Mutating a minibinder against an Enterococcus heavy metal-binding domain-containing protein

A tyrosine stands out from the beta strands that form this binding site, with other aromatic residues, valines and several acidic side chains on the same surface. The target is a heavy metal-binding domain-containing protein from Enterococcus, possibly one domain of it, and the binder is a 75-residue minibinder. Every structure and every effect on binding described here is computed, and none is measured.

Target sequence: MRRFDDKYDEGKEAARRMKEIILSTGNINRSYVVRDVIYVAEKFTVDLFDAEVNVDEAMDAAKVHLQEKAARYGADAVINCHFDHEHHTENGQTHSQIFAYGTVVQFIQSTIGG

Starting binder: GRYLVLEGYPVPLTVDSLRRLARHMRRLLPHVRQVVRDAEQADEEAFRRVQRKARDVADFIRELERAAAEVAARQ

Predicted complex (target, then binder):
């Protein structure tokens, strides 16, 4: 009954759902249940001539990592996200580090009575 | 060099890296505790999971600070 493209479509759909998980630095105006609190850390050695691009890459990785962890819960959003960014230099090499966390939520359907 | 892997993130076994991670975890801990305090009791499993996470984060902070002190003492 299953076709080869069913597995491909399932993997593509899961990747799309992960990308649709909302990341908010504040609350969200939706009814929800809390599923967990998650955190991630990302670190890159930065090019001295292109440090801004490397920070953007680290931020994107942290966002994707939050979405990956949230997806394990069937989440719709990660709210009250906080991102800490630090640079430090050691022996002429600059490192960019991002630590991020947030609250994993799943939206619930409101039933309108009467 | 030598590393401790935390959820896919390599943490070098140096005083600076261990204390930096502990500092980040100290910022995370009040957030977890606030979620516990504000949570409705509608999902008992999630509530207990977040309570356990608060304990685990607190324990992890102590472990990181202890490890940093041990590395510092060997230098």
């Amino acid at each position: 009954m299953r076709r080869f493209d069913d597995k491909y479509d399932e993997g593509k759909e899961a990747a799309r759902r992960m990308k649709e998980i909302i990341l908010s630095t504040g609350n969200i105006n939706r009814s929800y249940v809390v599923r967990d609190v998650i955190y991630v850390a990302e670190k890159f050695t930065v090019d001295l001539f292109d440090a801004e691009v490397n920070v953007d890459e680290a931020m994107d990785a942290a966002k994707v990592h939050l979405q990956e962890k949230a997806a394990r819960y069937g989440a719709d959003a990660v709210i009250n996200c906080h991102f800490d960014h630090e640079h430090h230099t050691e022996n002429g090499q600059t490192h960019s580090q991002i630590f991020a966390y947030g609250t994993v939520v799943q939206f619930i359907q409101s039933t309108i009575g009467g | 060099g030598r590393y401790l892997v935390l959820e896919g993130y390599p943490v070098p076994l140096t005083v600076d890296s261990l204390r930096r991670l502990a500092r980040h975890m100290r910022r995370l801990l009040p957030h977890v505790r606030q979620v516990v305090r504000d949570a409705e009791q509608a999902d008992e499993e999630a509530f207990r999971r977040v309570q356990r996470k608060a304990r685990d984060v607190a324990d992890f902070i102590r472990e990181l600070e202890r490890a940093a002190a041990e590395v510092a003492a060997r230098q």

At the start, the binder's first helix lies across the strands, with M25 and L28 against that tyrosine, target Y39, and with R20, R23 and R27 pairing with target E86 or D84. The second helix meets target R35, D36 and V37. Each mutant is made from the parent, meaning the best binder so far, and compared with it.

The first mutant combines R23->K and V32->Y, both in the first helix, and computed binding goes down sharply. Binder R23 has a salt bridge with target E86, whereas the lysine finds no lasting partner. Binder Y32 keeps the valine's contact with target V37 and adds a hydrogen bond to its backbone. The lost charge pair or the bulk of the new ring could be responsible, but the two are not separated.

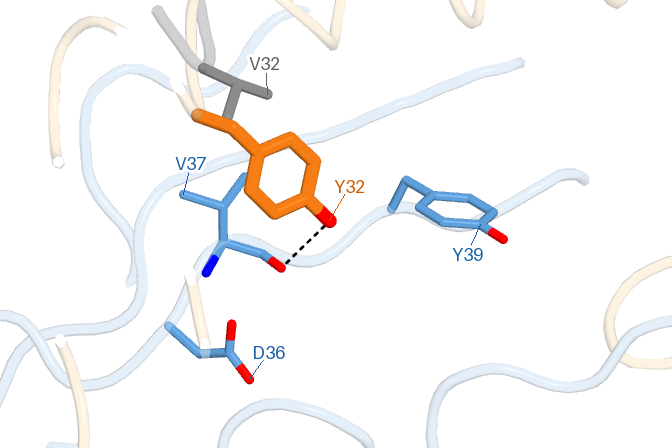
V32->Y beside target D36, V37 and Y39, with the old side chain in gray, the new one in orange and target residues in blue. Dashes in these pictures mark polar contacts in a single prediction; the text counts only contacts that most of the models share.

With V35->A, further along the first helix, computed binding stays about the same. The valine rests on target V37 and T103, which the alanine only grazes. Binder A39 meanwhile gains contact with target V34, perhaps offsetting the loss. The parent is kept.

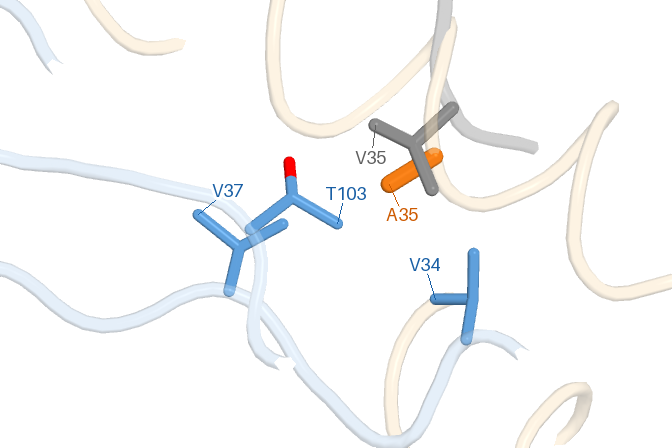
V35->A with target V34, V37 and T103.

P12->D, in the binder's second strand, also leaves computed binding level. The proline hardly reaches target K43, and the aspartate sits near target E90. Like charges repel, but this position may be too peripheral for that to matter.

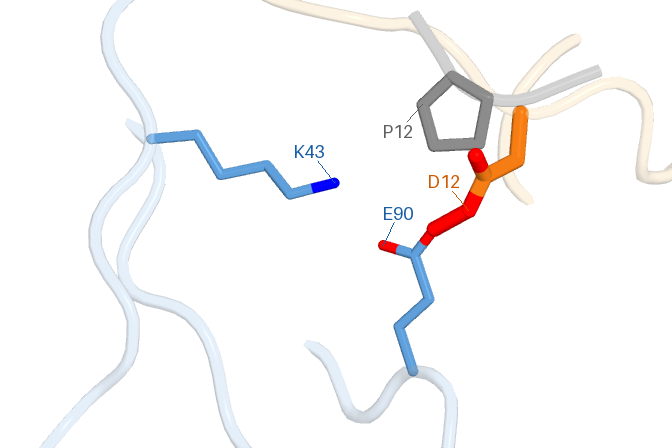
P12->D with target K43 and E90.

V50->M changes the second helix, and computed binding goes up. The valine touches only target D36, while the methionine lies across target V34, D36 and V37. Its longer, flexible side chain probably helps by covering nonpolar surface that valine cannot reach. Contacts also shift elsewhere: binder L6 meets target Y39 and binder Y9 hydrogen-bonds to target H65, while binder A46 and R49 lose some packing. This mutant becomes the parent.

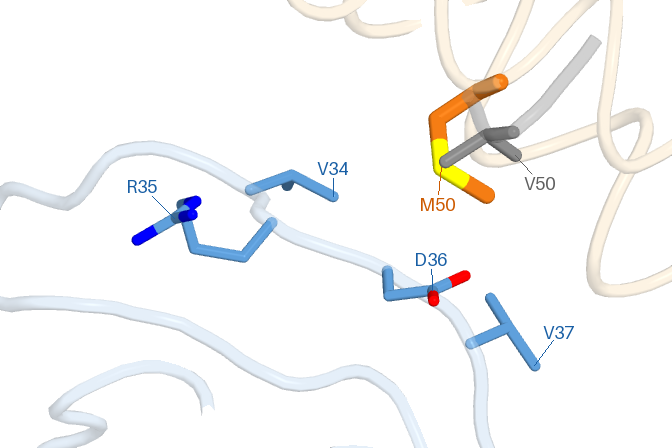
V50->M with target V34, R35, D36 and V37.

With H31->Y in the first helix, computed binding goes up. In the parent, the histidine leans on target Y101 alone. The tyrosine keeps that contact, extends to target V37, N80, H82 and G102, and hydrogen-bonds to the backbone of target I79, N80 and T103 and to the T103 side chain. A larger ring tipped with a hydroxyl seems well suited to a spot that offers both packing surface and backbone polar groups. The gain comes even though binder Y9 lets go of target H65, and Y31 is carried forward.

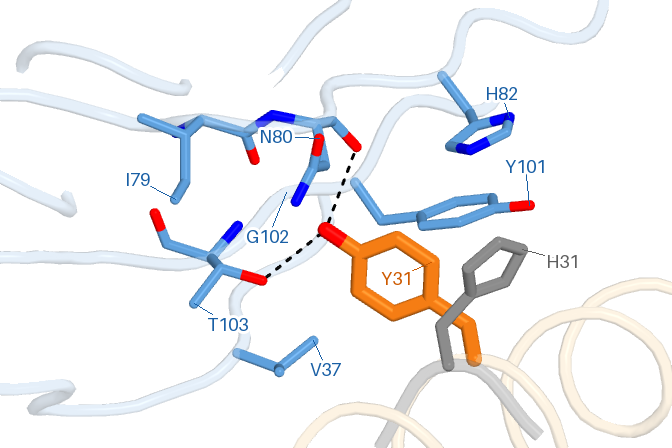
H31->Y among target V37, I79, N80, H82, Y101, G102 and T103.

Y9->F, in the second strand, makes no appreciable difference to computed binding. Both rings sit against target A41, but phenylalanine lacks the hydroxyl, and the hydrogen bond to the backbone of target K43 disappears. That bond apparently adds little.

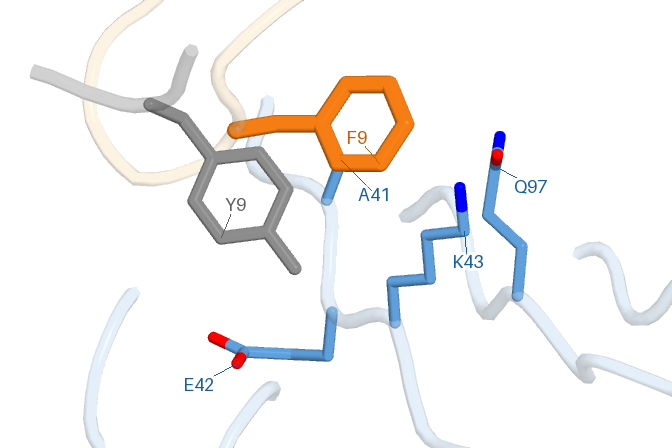
Y9->F with target A41, E42, K43 and Q97.

At the same position, Y9->V leaves computed binding steady too. The valine loses the bond to target K43 and only brushes target A41, so in this parent even the ring seems dispensable. The parent retains Y9.

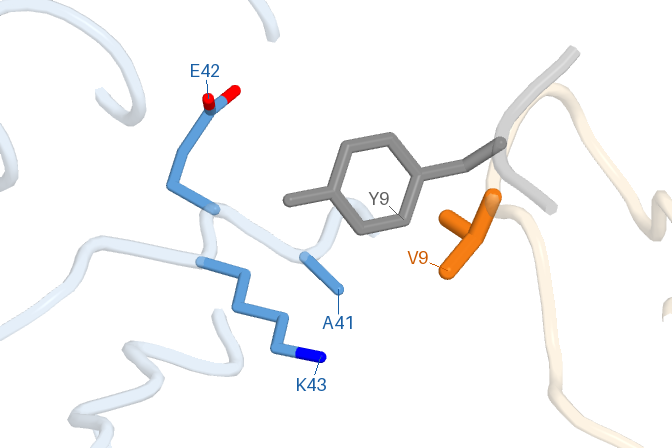
Y9->V with target A41, E42 and K43.

After R27->I in the first helix, computed binding is essentially unchanged. The arginine's salt bridge with target D84 gives way to nonpolar contact with target F99 and Y101, and binder L28 picks up target V37. One kind of interaction may be compensating for the other.

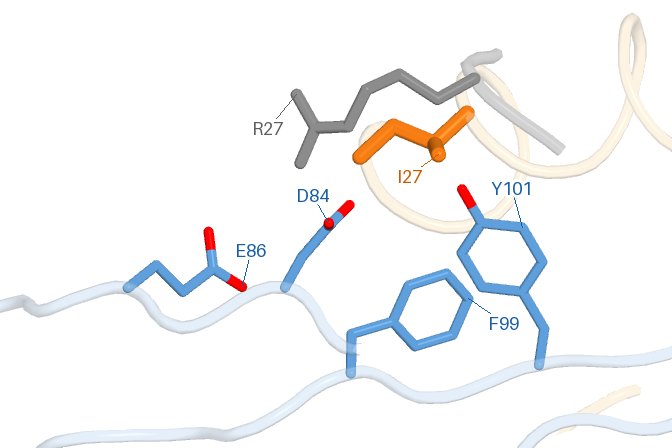
R27->I with target D84, E86, F99 and Y101.

The next mutant pairs L21->S with A39->L, both in the first helix, and computed binding goes up. Binder L21 only skims target F99, and the serine has no stable contact. Binder A39 has none in the parent, but the leucine reaches target V34, which binder M50 now leaves. Binder Y9 also settles against target Y39 and F99. The new leucine contact is a plausible cause, as is the added aromatic packing, but neither mutation is tested alone. Both pass into the new parent.

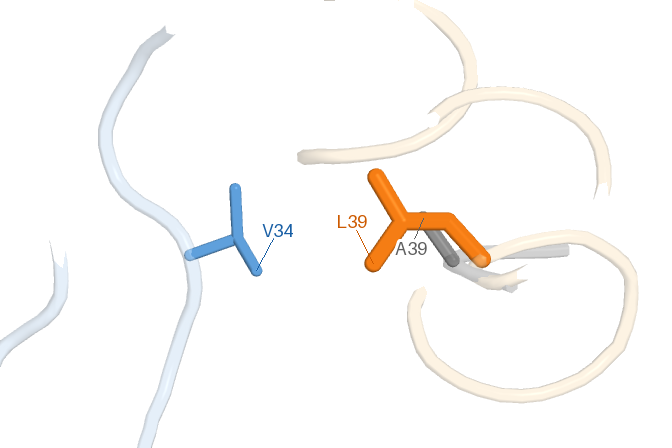
A39->L with target V34.

L28->M, in the middle of the first helix, holds computed binding where it is. Methionine covers the same target aromatics as leucine, Y39, F99 and Y101, suggesting that either nonpolar chain fits. New hydrogen bonds from binder R20 to target H88 and from binder H24 to target Q97 bring no evident benefit.

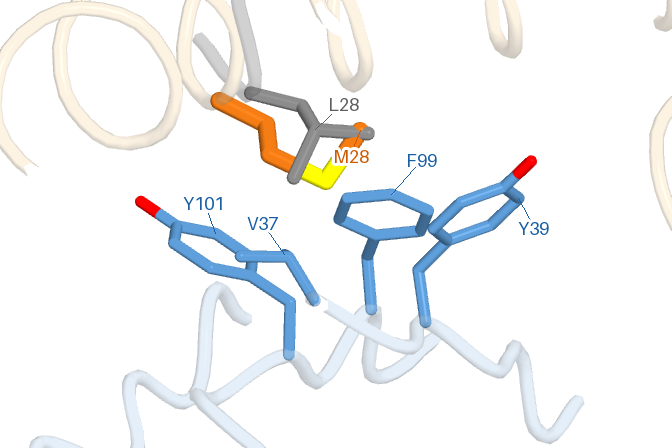
L28->M with target V37, Y39, F99 and Y101.

For G8->Q, in the loop between the binder's strands, computed binding is flat. Glycine makes only glancing contact with target K69. The glutamine hydrogen-bonds to that lysine through its own backbone and also bonds to target R72. Such polar contacts may gain little because water can satisfy the same groups.

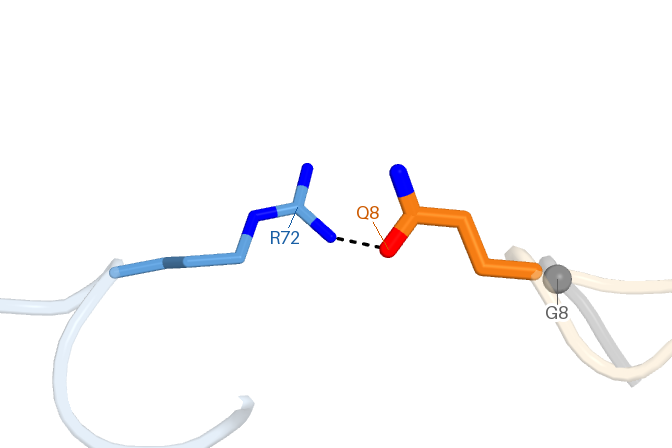
G8->Q with target R72.

Together, L6->Y in the first strand and R27->K in the first helix leave computed binding much as it is. Binder position 6 stays at the fringe of target Y39, while the lysine preserves the salt bridge with target D84 and touches target F99. Binder E7 loses its hold on target Y39 and sits near the like-charged target D36, and binder Y9 leaves target A41, all without a clear net cost.

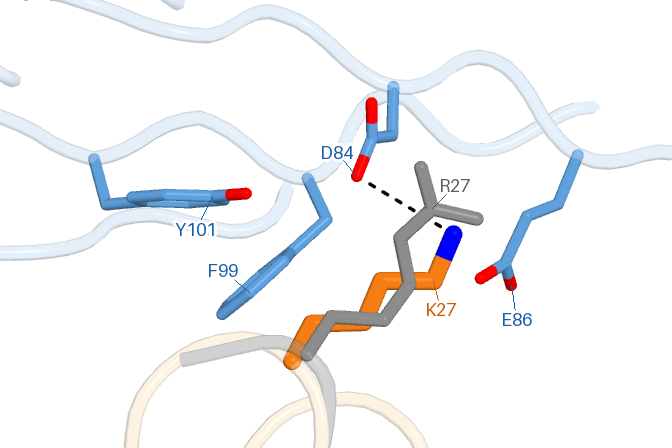
R27->K with target D84, E86, F99 and Y101.

With the loop mutation E7->I, computed binding goes down. The glutamate lies against target Y39 and hydrogen-bonds to it, whereas the isoleucine makes no persistent contact. Binder Y9 also loses target A41 and F99, and binder L28 loses target F99. Since the preceding mutant gives up the same hydrogen bond without harm, this wider loosening may be the better explanation.

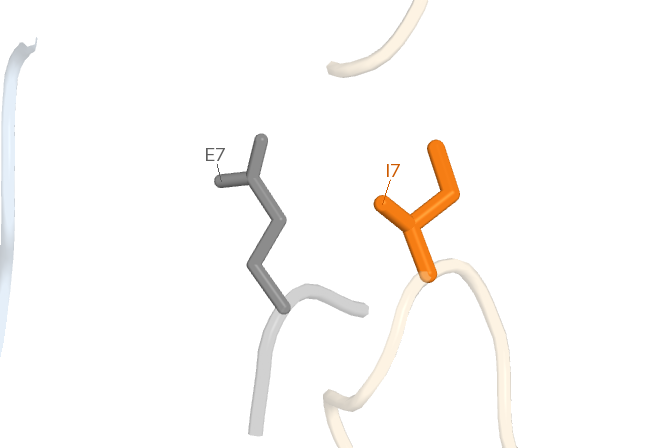
E7->I, with the old binder laid onto the new pose and no target residue near enough to draw.

When E7->R is combined with K53->L in the second helix, computed binding hardly moves. The arginine only grazes target D36 and Y39, so the bond to the tyrosine is again missing. The leucine still touches target V37 but lacks the lysine's hydrogen bond to that backbone and its salt bridge with target D36. The contacts do not explain why these losses are tolerated.

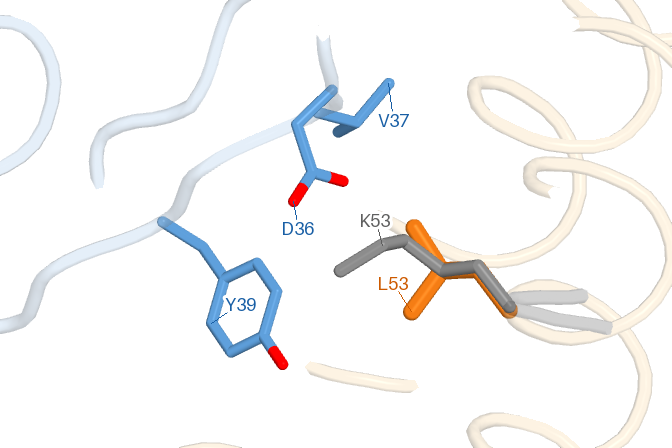
K53->L with target D36, V37 and Y39.

Y9->R in the second strand comes with M25->A in the first helix, and computed binding goes down by a large margin. Binder Y9 lies against target Y39, V40, A41 and F99, while the arginine scarcely reaches target A41 and H65. Binder M25 covers target Y39 and F99, and the alanine has no regular contact. Hydrogen bonds from binder E7 and R20 go as well. Stripping two side chains from the same aromatic patch probably accounts for the drop, though the share of each mutation is unknown.

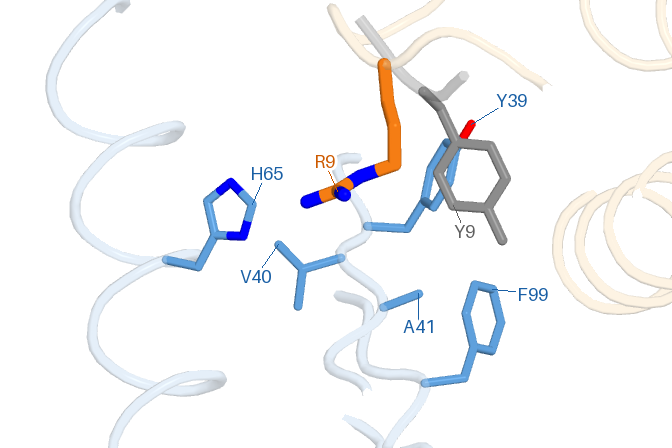
Y9->R with target Y39, V40, A41, H65 and F99.

Y9->W gives computed binding on a par with the parent. The tryptophan keeps target Y39, A41 and F99 but not V40, and binder E7 no longer rests against target Y39. The larger ring appears to do much the same job as tyrosine.

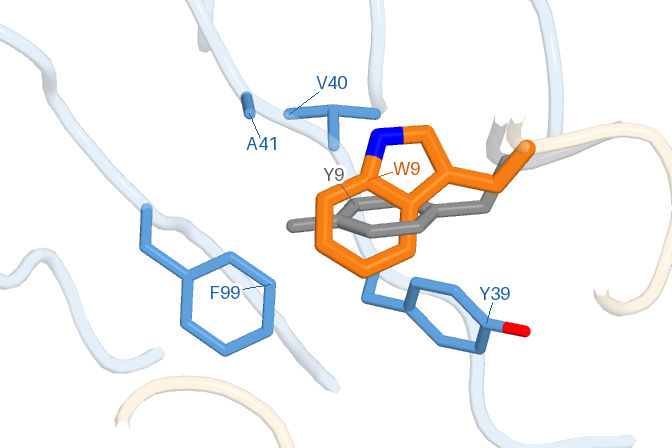
Y9->W with target Y39, V40, A41 and F99.

With R27->H, computed binding shows no real change. The histidine gives up the salt bridge and makes only faint contact with target D84 and Y101. Taken with the isoleucine and lysine mutants, this suggests that the charge pair contributes little and needs no compensation.

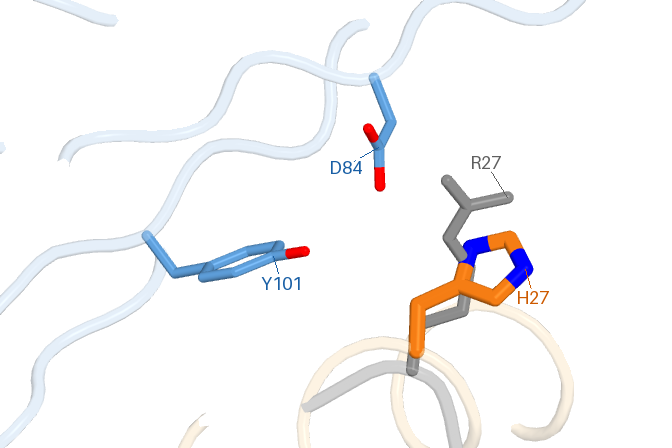
R27->H with target D84 and Y101.

G8->Y, back in the loop, leaves computed binding about equal to the parent's. Despite its size, the tyrosine merely brushes target K69 and R72, so it probably buries little new surface.

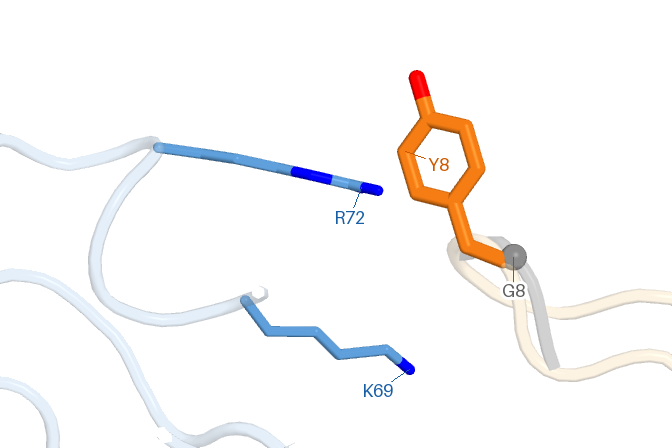
G8->Y with target K69 and R72.

The best design overall carries L21->S, H31->Y, A39->L and V50->M. Its computed binding is far above that of the starting binder, and its interface is predicted with confidence.

Final binder: GRYLVLEGYPVPLTVDSLRRSARHMRRLLPYVRQVVRDLEQADEEAFRRMQRKARDVADFIRELERAAAEVAARQ

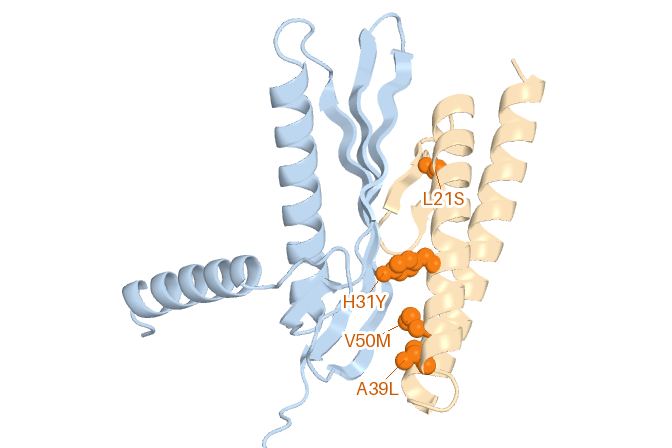
The whole final complex, with the target in pale blue, the binder in pale orange and the side chains that differ from the start as orange spheres.

The predictions favor a binder that covers the nonpolar surface of the target's strands with side chains long enough to reach it. The clearest preferences are tyrosine at binder position 31, packing by target Y101 while hydrogen-bonding to nearby backbone, and methionine at binder position 50, over target D36 and V37. Leucine at binder position 39, against target V34, is favored in combination with serine at 21. The aromatic patch around target Y39 and F99 is covered by binder Y9, M25 and L28, with tryptophan accepted at 9 and methionine at 28.

Polar contacts around this core appear more negotiable. Binder positions 8, 12 and 27 accept quite different side chains, and extra hydrogen bonds at the rim bring no predicted gain. The changes to avoid are isoleucine at binder position 7, arginine at 9 together with alanine at 25, and lysine at 23 together with tyrosine at 32.